Fitting an antibody to Leptospira TsaE

A glutamate on one helix of TsaE, a tRNA threonylcarbamoyladenosine biosynthesis protein from Leptospira, sits where the heavy and light chains of our starting antibody Fv meet. Tryptophans and other hydrophobic side chains lie nearby. Nothing here is measured: the structures are computed, and so is the effect of every mutation.

Target sequence: MIKNFVSVPLGKIKPILSALNQNIDNLLSEKKFPCILFSGDLGAGKTTFIRKWMDSRDSGELVNSPTFALHNLYDLNDIPVHHFDLYRIKDISELFELGFDEIWGKEGISLIEWWEIAESMLPKEGRLYLNIEHDTLETRNYTLETSA

Starting Fv: VH: EVQLQQSGPELVQPGASVKISCKTSGYSVRDNKKHWVKQSHGKSLEWIGGIITQAEFTSYKQSFKDKATLTVDKSSSTAYMELNSLTSEDSAVYYCATTFLSYWGQGTLVTVSA VL: DILLTQSPAILSVSPGERVSFSCRASQSVRDNLHWFQQRINGSPRLLIEYATSLVSGIPSRFSGSGSGTDFTLTINSVESEDIADYYCQQSFSIPRTFGSGTKLEIK

The predicted pose of the binder on its target:
Amino acid sequence: MIKNFVSVPLGKIKPILSALNQNIDNLLSEKKFPCILFSGDLGAGKTTFIRKWMDSRDSGELVNSPTFALHNLYDLNDIPVHHFDLYRIKDISELFELGFDEIWGKEGISLIEWWEIAESMLPKEGRLYLNIEHDTLETRNYTLETSA
Amino acid sequence: EVQLQQSGPELVQPGASVKISCKTSGYSVRDNKKHWVKQSHGKSLEWIGGIITQAEFTSYKQSFKDKATLTVDKSSSTAYMELNSLTSEDSAVYYCATTFLSYWGQGTLVTVSA
Amino acid sequence: DILLTQSPAILSVSPGERVSFSCRASQSVRDNLHWFQQRINGSPRLLIEYATSLVSGIPSRFSGSGSGTDFTLTINSVESEDIADYYCQQSFSIPRTFGSGTKLEIK
């Protein structure tokens, strides 16, 4: 299934957050552990979207970019939220050593920026794709794609 | 839905270079990475490398690291592979494919002749 | 590099028969094994991903099974359009590697 949200100002992303949350909640109810796979160039707003999403779920957590730390852990009402940014990874063997393959699809919710770098490590189920593209200075285009 | 259109056949001399294009039409979030694959006549498929279009991160099979150069032009949705210092061993059909190898181009025949 | 050994090299069957393709990996690839079809003069076409997951738009007569090192692609009832070469491909380790292929022929 593909949903497109065209020319969306940042202050008007509530329909996108609602669609994403419905898919996340459906997967969790099926005992599946979602991986939200973020695409978009630098400056498209991936980390900003994640802050808004955490706020939409009443998180009190401070969301910081994990570009240098690779992995931040947040608590969402007793559900662990793993936030990854793979932008600086040069060799995916490092990710196996850090055990990320043991988290993705196996516990909590995983938010993965630059997931294409670790394409081969992703679980087959529970994937939610979110693409964020520039439109104007004040708007973005979003595409939410789910797999069966 | 997603379609990949590659440049046409190439007949080239040994020692030359060739640049193959791969243009994407249609849309999928799966088109954020391009893979390149070689198929020599009568042989199986061989992965050359891949490029993430939005950051131009590249990964190569070691044997192709000095043979192939992967680039992208985001404004035209076109990926490129340049093969240098061609020999008869480089004669093959070359494919581009999307993330997860889900969609493939039609292939580009490269023939290196004396 | 992970070697994928496909057997047999050629399968000859009659229309309507059940056929199975074997792929063996030189080390465990968990479920990161995928199957492709390539018709003569055609591009590879993804059939099965992650050993067992049928790709959208692929006929239900195709199925996949296995994990670890031993994998099978099955066509329940072969049709004439299934004449092709079939390849397995692993994505567990870089570089990605393909098997040598199995050619399906119709008697």
């Amino acid at each position: 299934m593909i949903k497109n949200f065209v020319s969306v100002p940042l202050g008007k992303i509530k329909p996108i957050l609602s669609a994403l949350n419905q898919n996340i909640d459906n997967l969790l109810s099926e005992k599946k552990f979602p991986c939200i796979l973020f695409s978009g160039d630098l400056g498209a707003g991936k980390t900003t979207f994640i802050r808004k999403w955490m706020d939409s779920r009443d998180s009190g957590e401070l969301v910081n970019s994990p570009t240098f730390a690779l992995h931040n852990l947040y608590d969402l009402n007793d559900i662990p939220v793993h936030h990854f940014d793979l932008y600086r990874i040069k060799d995916i063997s490092e990710l196996f050593e850090l055990g990320f393959d043991e988290i993705w699809g196996k516990e909590g919710i995983s938010l993965i920026e630059w997931w294409e770098i670790a394409e081969s490590m992703l679980p087959k189920e529970g994937r939610l794709y979110l693409n964020i593209e520039h439109d104007t200075l004040e708007t973005r285009n979003y595409t939410l794609e789910t797999s069966a | 839905e997603v379609q990949l259109q590659q440049s046409g056949p190439e007949l080239v001399q040994p020692g030359a270079s060739v640049k193959i294009s791969c243009k994407t039409s249609g849309y999928s979030v799966r088109d954020n990475k391009k893979h390149w694959v070689k198929q020599s006549h009568g042989k199986s498929l061989e992965w050359i490398g891949g490029i993430i279009t939005q950051a131009e991160f590249t990964s190569y099979k070691q044997s192709f690291k000095d043979k192939a150069t992967l680039t992208v032009d985001k404004s035209s949705s076109t990926a490129y592979m340049e093969l240098n210092s061609l020999t008869s061993e480089d004669s093959a059909v070359y494919y581009c494919a999307t993330t997860f190898l889900s969609y493939w181009g039609q292939g580009t025949l490269v023939t290196v002749s004396a | 590099d992970i070697l994928l050994t496909q057997s047999p090299a050629i399968l000859s069957v009659s229309p309507g028969e059940r056929v199975s393709f074997s792929c063996r990996a030189s080390q465990s690839v968990r479920d990161n094994l995928h199957w492709f079809q390539q018709r003569i003069n055609g591009s590879p076409r993804l059939l099965i991903e992650y050993a067992t997951s049928l790709v959208s738009g692929i006929p239900s007569r195709f199925s996949g099974s296995g994990s670890g090192t031993d994998f099978t692609l099955t066509i329940n009832s072969v049709e004439s359009e299934d004449i092709a070469d079939y390849y397995c491909q692993q994505s567990f380790s870089i570089p990605r590697t393909f098997g040598s292929g199995t050619k399906l022929e119709i008697k």

Antibody residues carry H: for the heavy chain or L: for the light, numbered sequentially along each. Residues without a prefix, like that glutamate, Glu119, belong to the target. Each variant is built on and compared with the current lead, initially the starting Fv.

We begin with H:Phe57→Ile + H:Phe100→Tyr + L:Tyr50→Glu. H:Phe57 rests on Tyr87 and Ile117, H:Phe100 in CDR-H3 nestles among Trp115, Glu119, Leu122 and Arg127, and L:Tyr50 touches Leu122, Lys124 and Arg127. Is this variant a worse binder?

Prediction: yes, far worse, with no reliable placement on the target. A hydroxyl in a snug pocket or the loss of an aromatic ring could be costly, but the causes can't be separated.

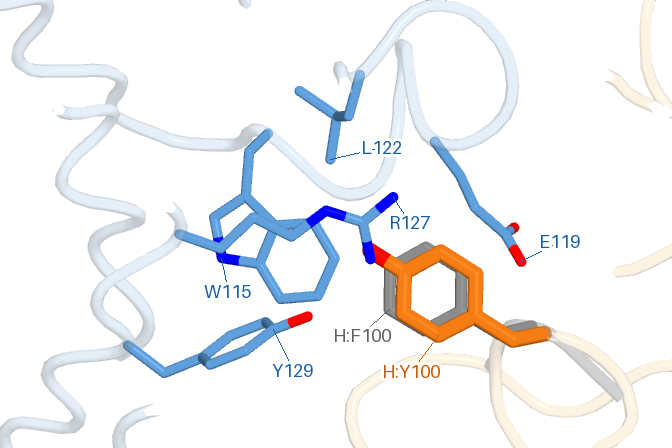
H:Phe100→Tyr overlaid on the lead's pose near Trp115, Glu119, Leu122 and Arg127, with the old side chain gray, the new orange and target residues blue. Dashes in these pictures mark polar contacts in a single prediction; a bond that most other predictions lack is treated as absent in the text.

In L:Asn32→His + L:Thr52→Asp + L:Ser91→His, the asparagine and serine both hydrogen-bond to Ser120, while the threonine grazes Lys124. Does this strengthen or weaken binding?

Prediction: it weakens it greatly, leaving the pose uncertain. Two new rings may crowd Ser120.

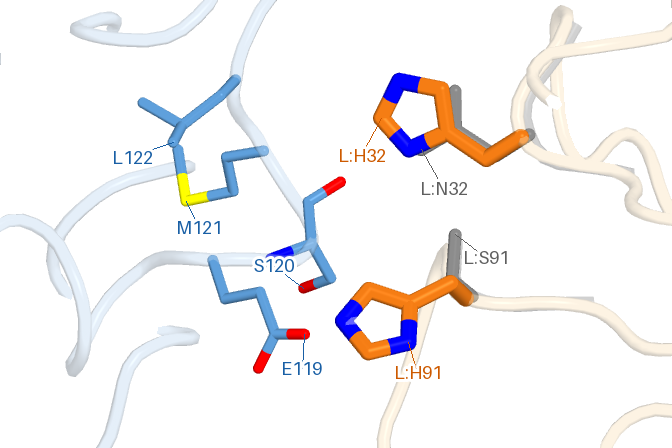
L:Asn32→His and L:Ser91→His overlaid on the lead's pose beside Glu119, Ser120 and Met121.

Take H:Phe57→Ile + H:Thr99→Val + L:Phe92→Asn. H:Phe57 lies against Tyr87 and Ile117, H:Thr99 against Trp115 and Glu119, and L:Phe92 just brushes Phe96. Is binding compromised?

Prediction: no, it is strengthened, and this becomes the current lead. H:Ile57 keeps Tyr87 and trades Ile117 for Trp114, which H:Ile52 now reaches too. The other two positions keep their contacts, while L:Asn32 loses its hydrogen bond to Ser120. Closer packing around Trp114 is a plausible cause, though no mutation is isolated.

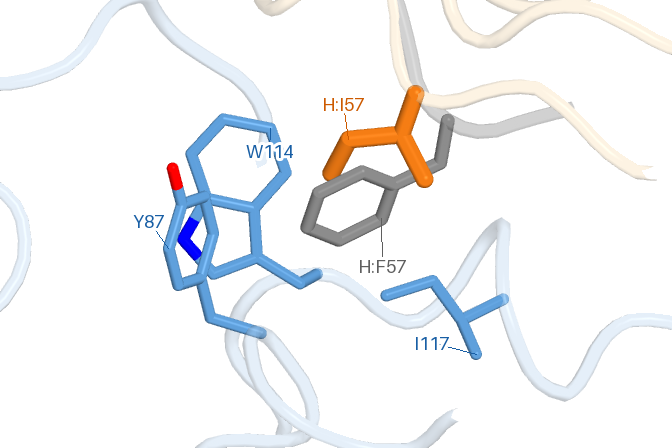
H:Phe57→Ile with Tyr87, Trp114 and Ile117.

Next is H:Tyr27→Gln + H:Asn32→Glu + L:Arg30→Lys. In CDR-H1, H:Tyr27 hydrogen-bonds to Asn131 and leans on Thr143, and H:Asn32 hydrogen-bonds to Ser39 and touches Glu116. L:Arg30 lies against Phe96. Does this make a better binder?

Prediction: no, a much worse one, without a convincing pose. A carboxylate beside Glu116 may be repelled, although the other mutations could contribute.

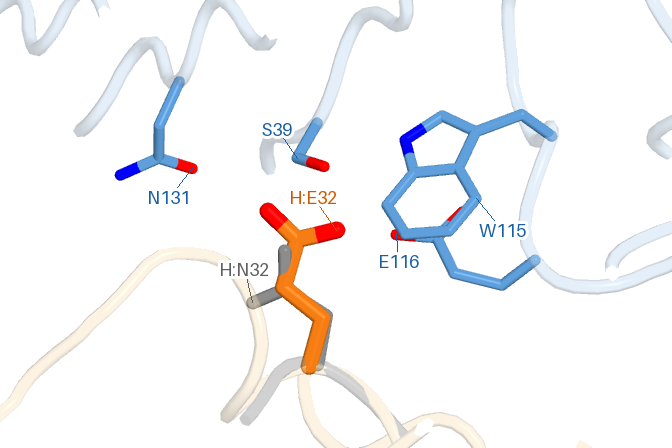
H:Asn32→Glu overlaid on the lead's pose near Ser39, Glu116 and Asn131.

H:Ser28→Gly + H:Val99→Thr + L:Asn92→Phe changes a serine skimming Glu145, the valine against Trp115 and Glu119, and an asparagine at the edge of Phe96. Would you expect it to help the antibody engage?

Prediction: engagement seems unaffected, and the lead stays. H:Thr99 packs as valine did, and L:Phe92 settles on Phe96. Since two of the lead's three mutations are undone here, H:Ile57 is the likeliest source of the earlier gain, unless the glycine masks a loss.

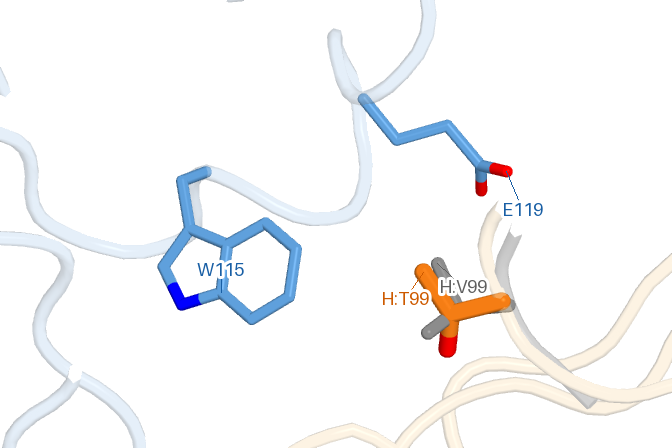
H:Val99→Thr with Trp115 and Glu119.

H:Ala55→Leu enlarges a CDR-H2 residue that sits against Trp114. Is the result a worse binder?

Prediction: yes, much worse. Leucine reaches both Tyr87 and Trp114, but H:Ile52 loses Trp114, H:Ile57 loses Tyr87, and L:Arg30 leaves Phe96. The extra bulk seems to displace its neighbors, so a hydrophobic patch doesn't always reward a larger hydrophobic residue.

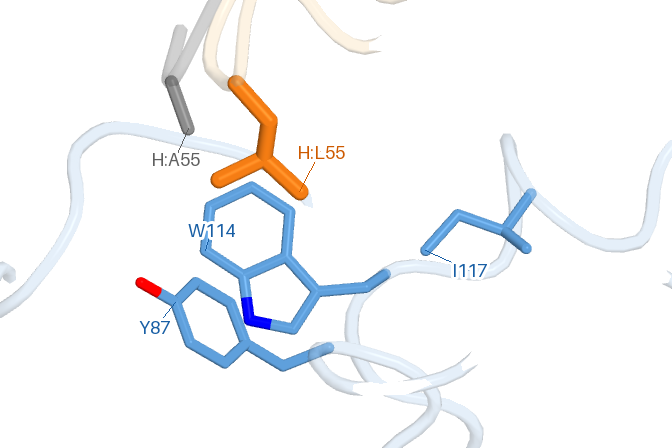
H:Ala55→Leu with Tyr87, Trp114 and Ile117.

H:Ser28→Arg puts a positive charge where serine only skims Glu145. Does it strengthen or weaken binding?

Prediction: neither; binding stays about the same and the lead is unchanged. The arginine lies on Ile2 instead of forming a salt bridge. H:Val29 picks up Thr143 and H:Arg30 picks up Tyr129, while H:Ile52 loses Trp114. This position seems peripheral enough to accept a long side chain.

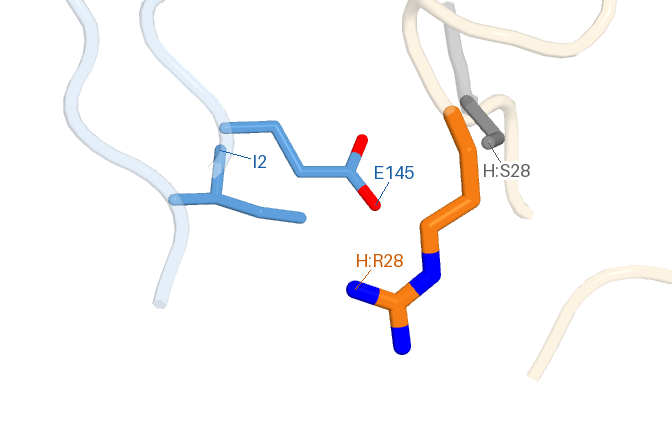
H:Ser28→Arg with Ile2 and Glu145.

L:Ser91→Arg replaces a CDR-L3 residue whose backbone hydrogen-bonds to Ser120. Does it compromise binding?

Prediction: yes, severely, and no dependable pose emerges. Even with Glu119 nearby, there is probably too little room for arginine, which would fit the earlier histidine variant too.

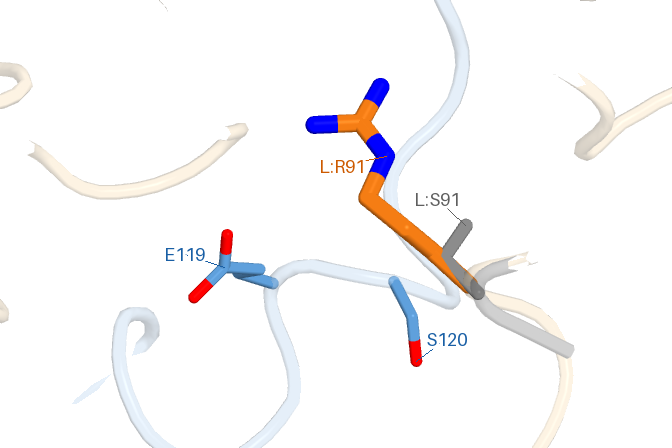
L:Ser91→Arg overlaid on the lead's pose beside Glu119 and Ser120.

H:Ile57→Asn + H:Phe100→Asn + L:Tyr50→Ala alters the isoleucine on Tyr87 and Trp114, the phenylalanine between Trp115 and Leu122, and the tyrosine along Lys124 and Arg127. Does it make a better binder?

Prediction: no, a far worse one that can't be placed with confidence. Stripping nonpolar surface from three places at once probably leaves too little packing.

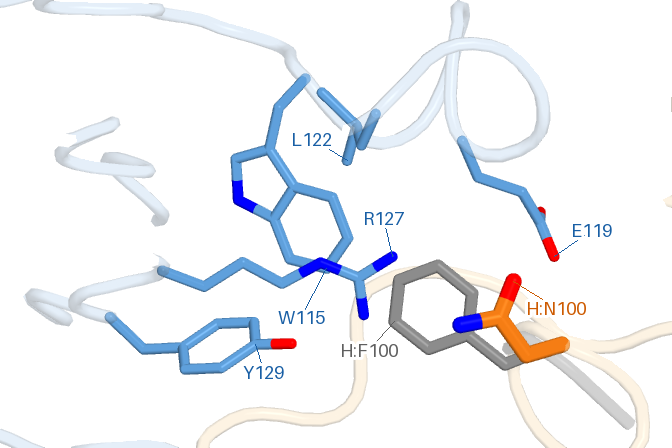
H:Phe100→Asn overlaid on the lead's pose near Trp115, Glu119, Leu122 and Arg127.

H:Ile52→Val trims a CDR-H2 side chain touching Trp114, Glu116 and Ile117. Should that help engagement?

Prediction: it makes little difference, so isoleucine stays. Valine holds Trp114 and Glu116 but falls short of Ile117, suggesting that this contact matters little.

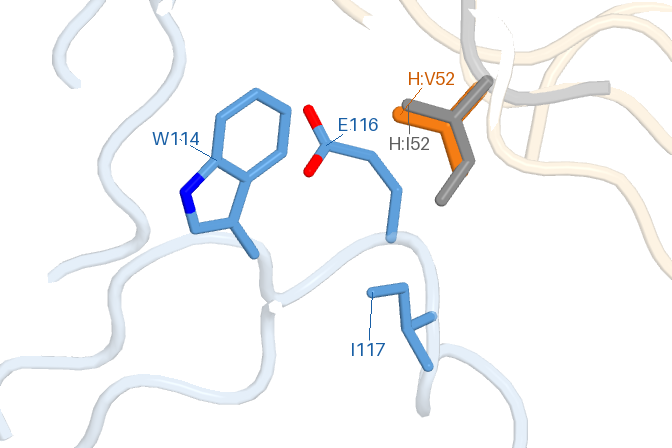
H:Ile52→Val with Trp114, Glu116 and Ile117.

L:Asn32→Leu replaces a CDR-L1 residue that now only grazes Ser120. Is this a worse binder?

Prediction: no, it binds better and becomes the current lead. Leucine packs against Phe96, and across the interface H:Ser28 gains a hydrogen bond to Glu145. An underused amide has apparently given way to a nonpolar side chain of the right shape for that ring.

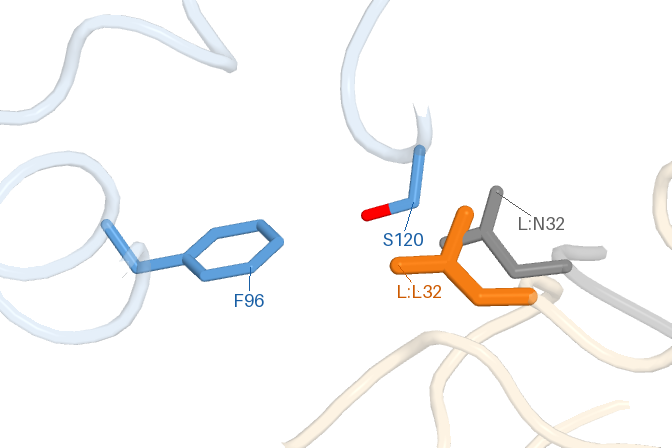
L:Asn32→Leu with Phe96 and Ser120.

In H:Ser28→Ile + H:Ala55→Gly + L:Ser91→Val, the old residues hydrogen-bond to Glu145, touch Trp114 and make a backbone hydrogen bond to Ser120, respectively. Is binding strengthened or weakened?

Prediction: weakened sharply, with the pose unresolved. Branched valine may crowd Ser120, and glycine gives up the methyl against Trp114, but any of the three could be responsible.

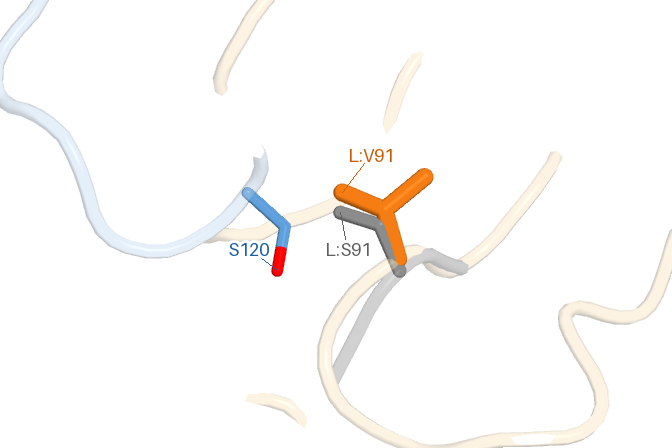
L:Ser91→Val overlaid on the lead's pose beside Ser120.

Consider H:Lys33→Gln + H:Val99→Thr + L:Leu32→Gly. The lysine forms a salt bridge with Glu119 and hydrogen-bonds to the Glu116 backbone, the valine meets Trp115 and Glu119, and the leucine covers Phe96. Is binding compromised?

Prediction: yes, heavily; no trustworthy complex forms. H:Thr99 was tolerated before, so suspicion falls on the lost charge, the lost leucine or both.

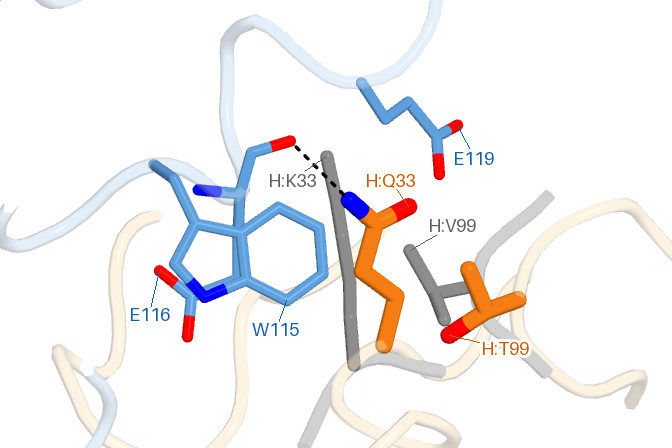
H:Lys33→Gln and H:Val99→Thr with Trp115, Glu116 and Glu119.

H:Asn32→Arg changes a residue that hydrogen-bonds to Ser39 and Glu116 in this lead. Does it make a better binder?

Prediction: no, a far worse one. Arginine still touches both, but its polar bonds go to Asn131 and, as a salt bridge, Glu133. H:Ser28 lets go of Glu145 and H:Ile52 of Trp114. Together with the glutamate variant, this suggests that the spot suits a short, neutral side chain.

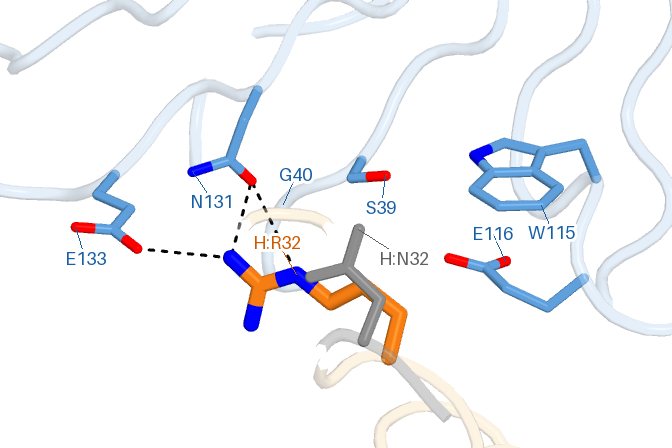
H:Asn32→Arg with Ser39, Glu116, Asn131 and Glu133.

L:Leu32→Phe puts an aromatic ring where leucine meets Phe96. Would you expect it to help engagement?

Prediction: no, it should hinder it, so leucine stays. The ring leaves Phe96 for Ser120, Met121 and Leu122, while H:Tyr27 and H:Val29 add contacts around Thr143. The larger side chain apparently can't occupy leucine's niche, and the new contacts don't make up for it.

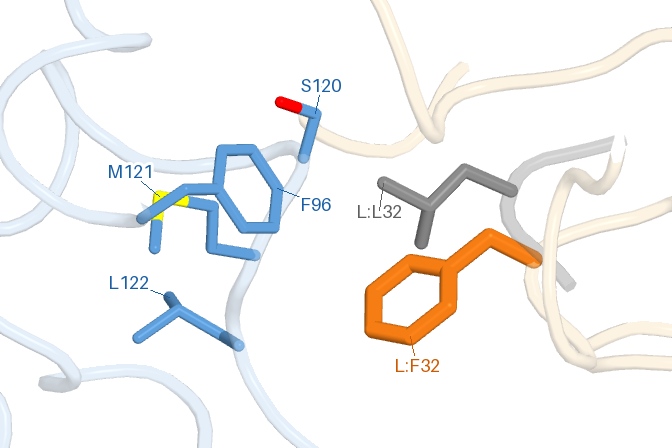
L:Leu32→Phe with Phe96, Ser120, Met121 and Leu122.

In H:Val29→Asn + L:Tyr50→Gln + L:Arg96→His, the valine touches Tyr129 and bonds through its backbone to Glu145. The tyrosine hydrogen-bonds to Arg127 and the Leu122 backbone while leaning on Lys124, and the arginine forms a salt bridge with Glu119. Is this a worse binder?

Prediction: no, about the same, and the lead holds. H:Asn29 keeps valine's contacts, L:Gln50 hydrogen-bonds to the backbones of Ser120 and Leu122, and L:Glu49 packs against Lys124. L:His96 has no lasting contact, so that salt bridge looks dispensable in this combination, perhaps because H:Lys33 remains.

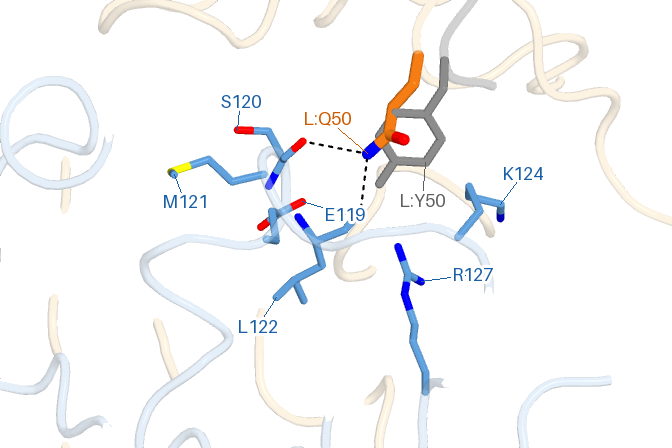
L:Tyr50→Gln with Ser120, Leu122, Lys124 and Arg127.

The best design overall is therefore the starting Fv with H:Phe57→Ile + H:Thr99→Val + L:Asn32→Leu + L:Phe92→Asn. It has a confidently modelled interface and is predicted to bind far better than the start.

Final Fv: VH: EVQLQQSGPELVQPGASVKISCKTSGYSVRDNKKHWVKQSHGKSLEWIGGIITQAEITSYKQSFKDKATLTVDKSSSTAYMELNSLTSEDSAVYYCATVFLSYWGQGTLVTVSA VL: DILLTQSPAILSVSPGERVSFSCRASQSVRDLLHWFQQRINGSPRLLIEYATSLVSGIPSRFSGSGSGTDFTLTINSVESEDIADYYCQQSNSIPRTFGSGTKLEIK

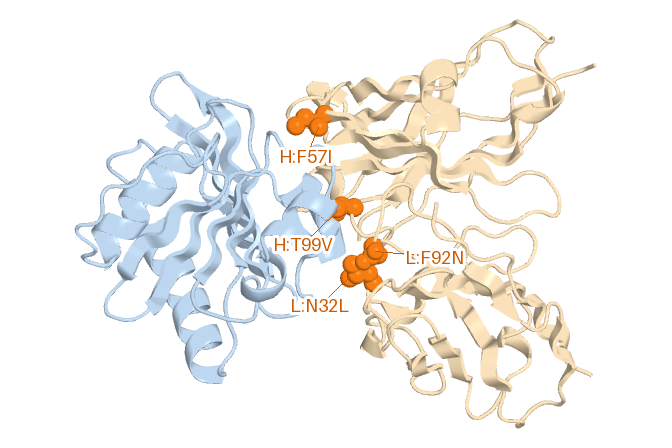
The whole final complex, with the target pale blue, the antibody pale orange and side chains that differ from the start as orange spheres.

What does TsaE want from a binder? The predictions favor close fit over added bulk. The clearest preferences are leucine at L:32 against Phe96, small alanine at H:55 against Trp114, short neutral asparagine at H:32 for Ser39 and Glu116, and compact serine at L:91 beside Ser120. Branched aliphatic residues at H:52 and H:57 suit the patch around Trp114 and Tyr87. H:Lys33 paired with Glu119 and H:Phe100 between Trp115 and Leu122 also look worth keeping, though they were only changed alongside other residues.

There seems to be more freedom at H:28, H:29, H:99, L:92 and L:96, and L:50 can take glutamine, in at least one combination, as a hydrogen-bonding alternative to tyrosine. The predictions argue against enlarging H:55 or L:91, putting a long charged residue at H:32, or placing a ring at L:32, even when the change brings new contacts.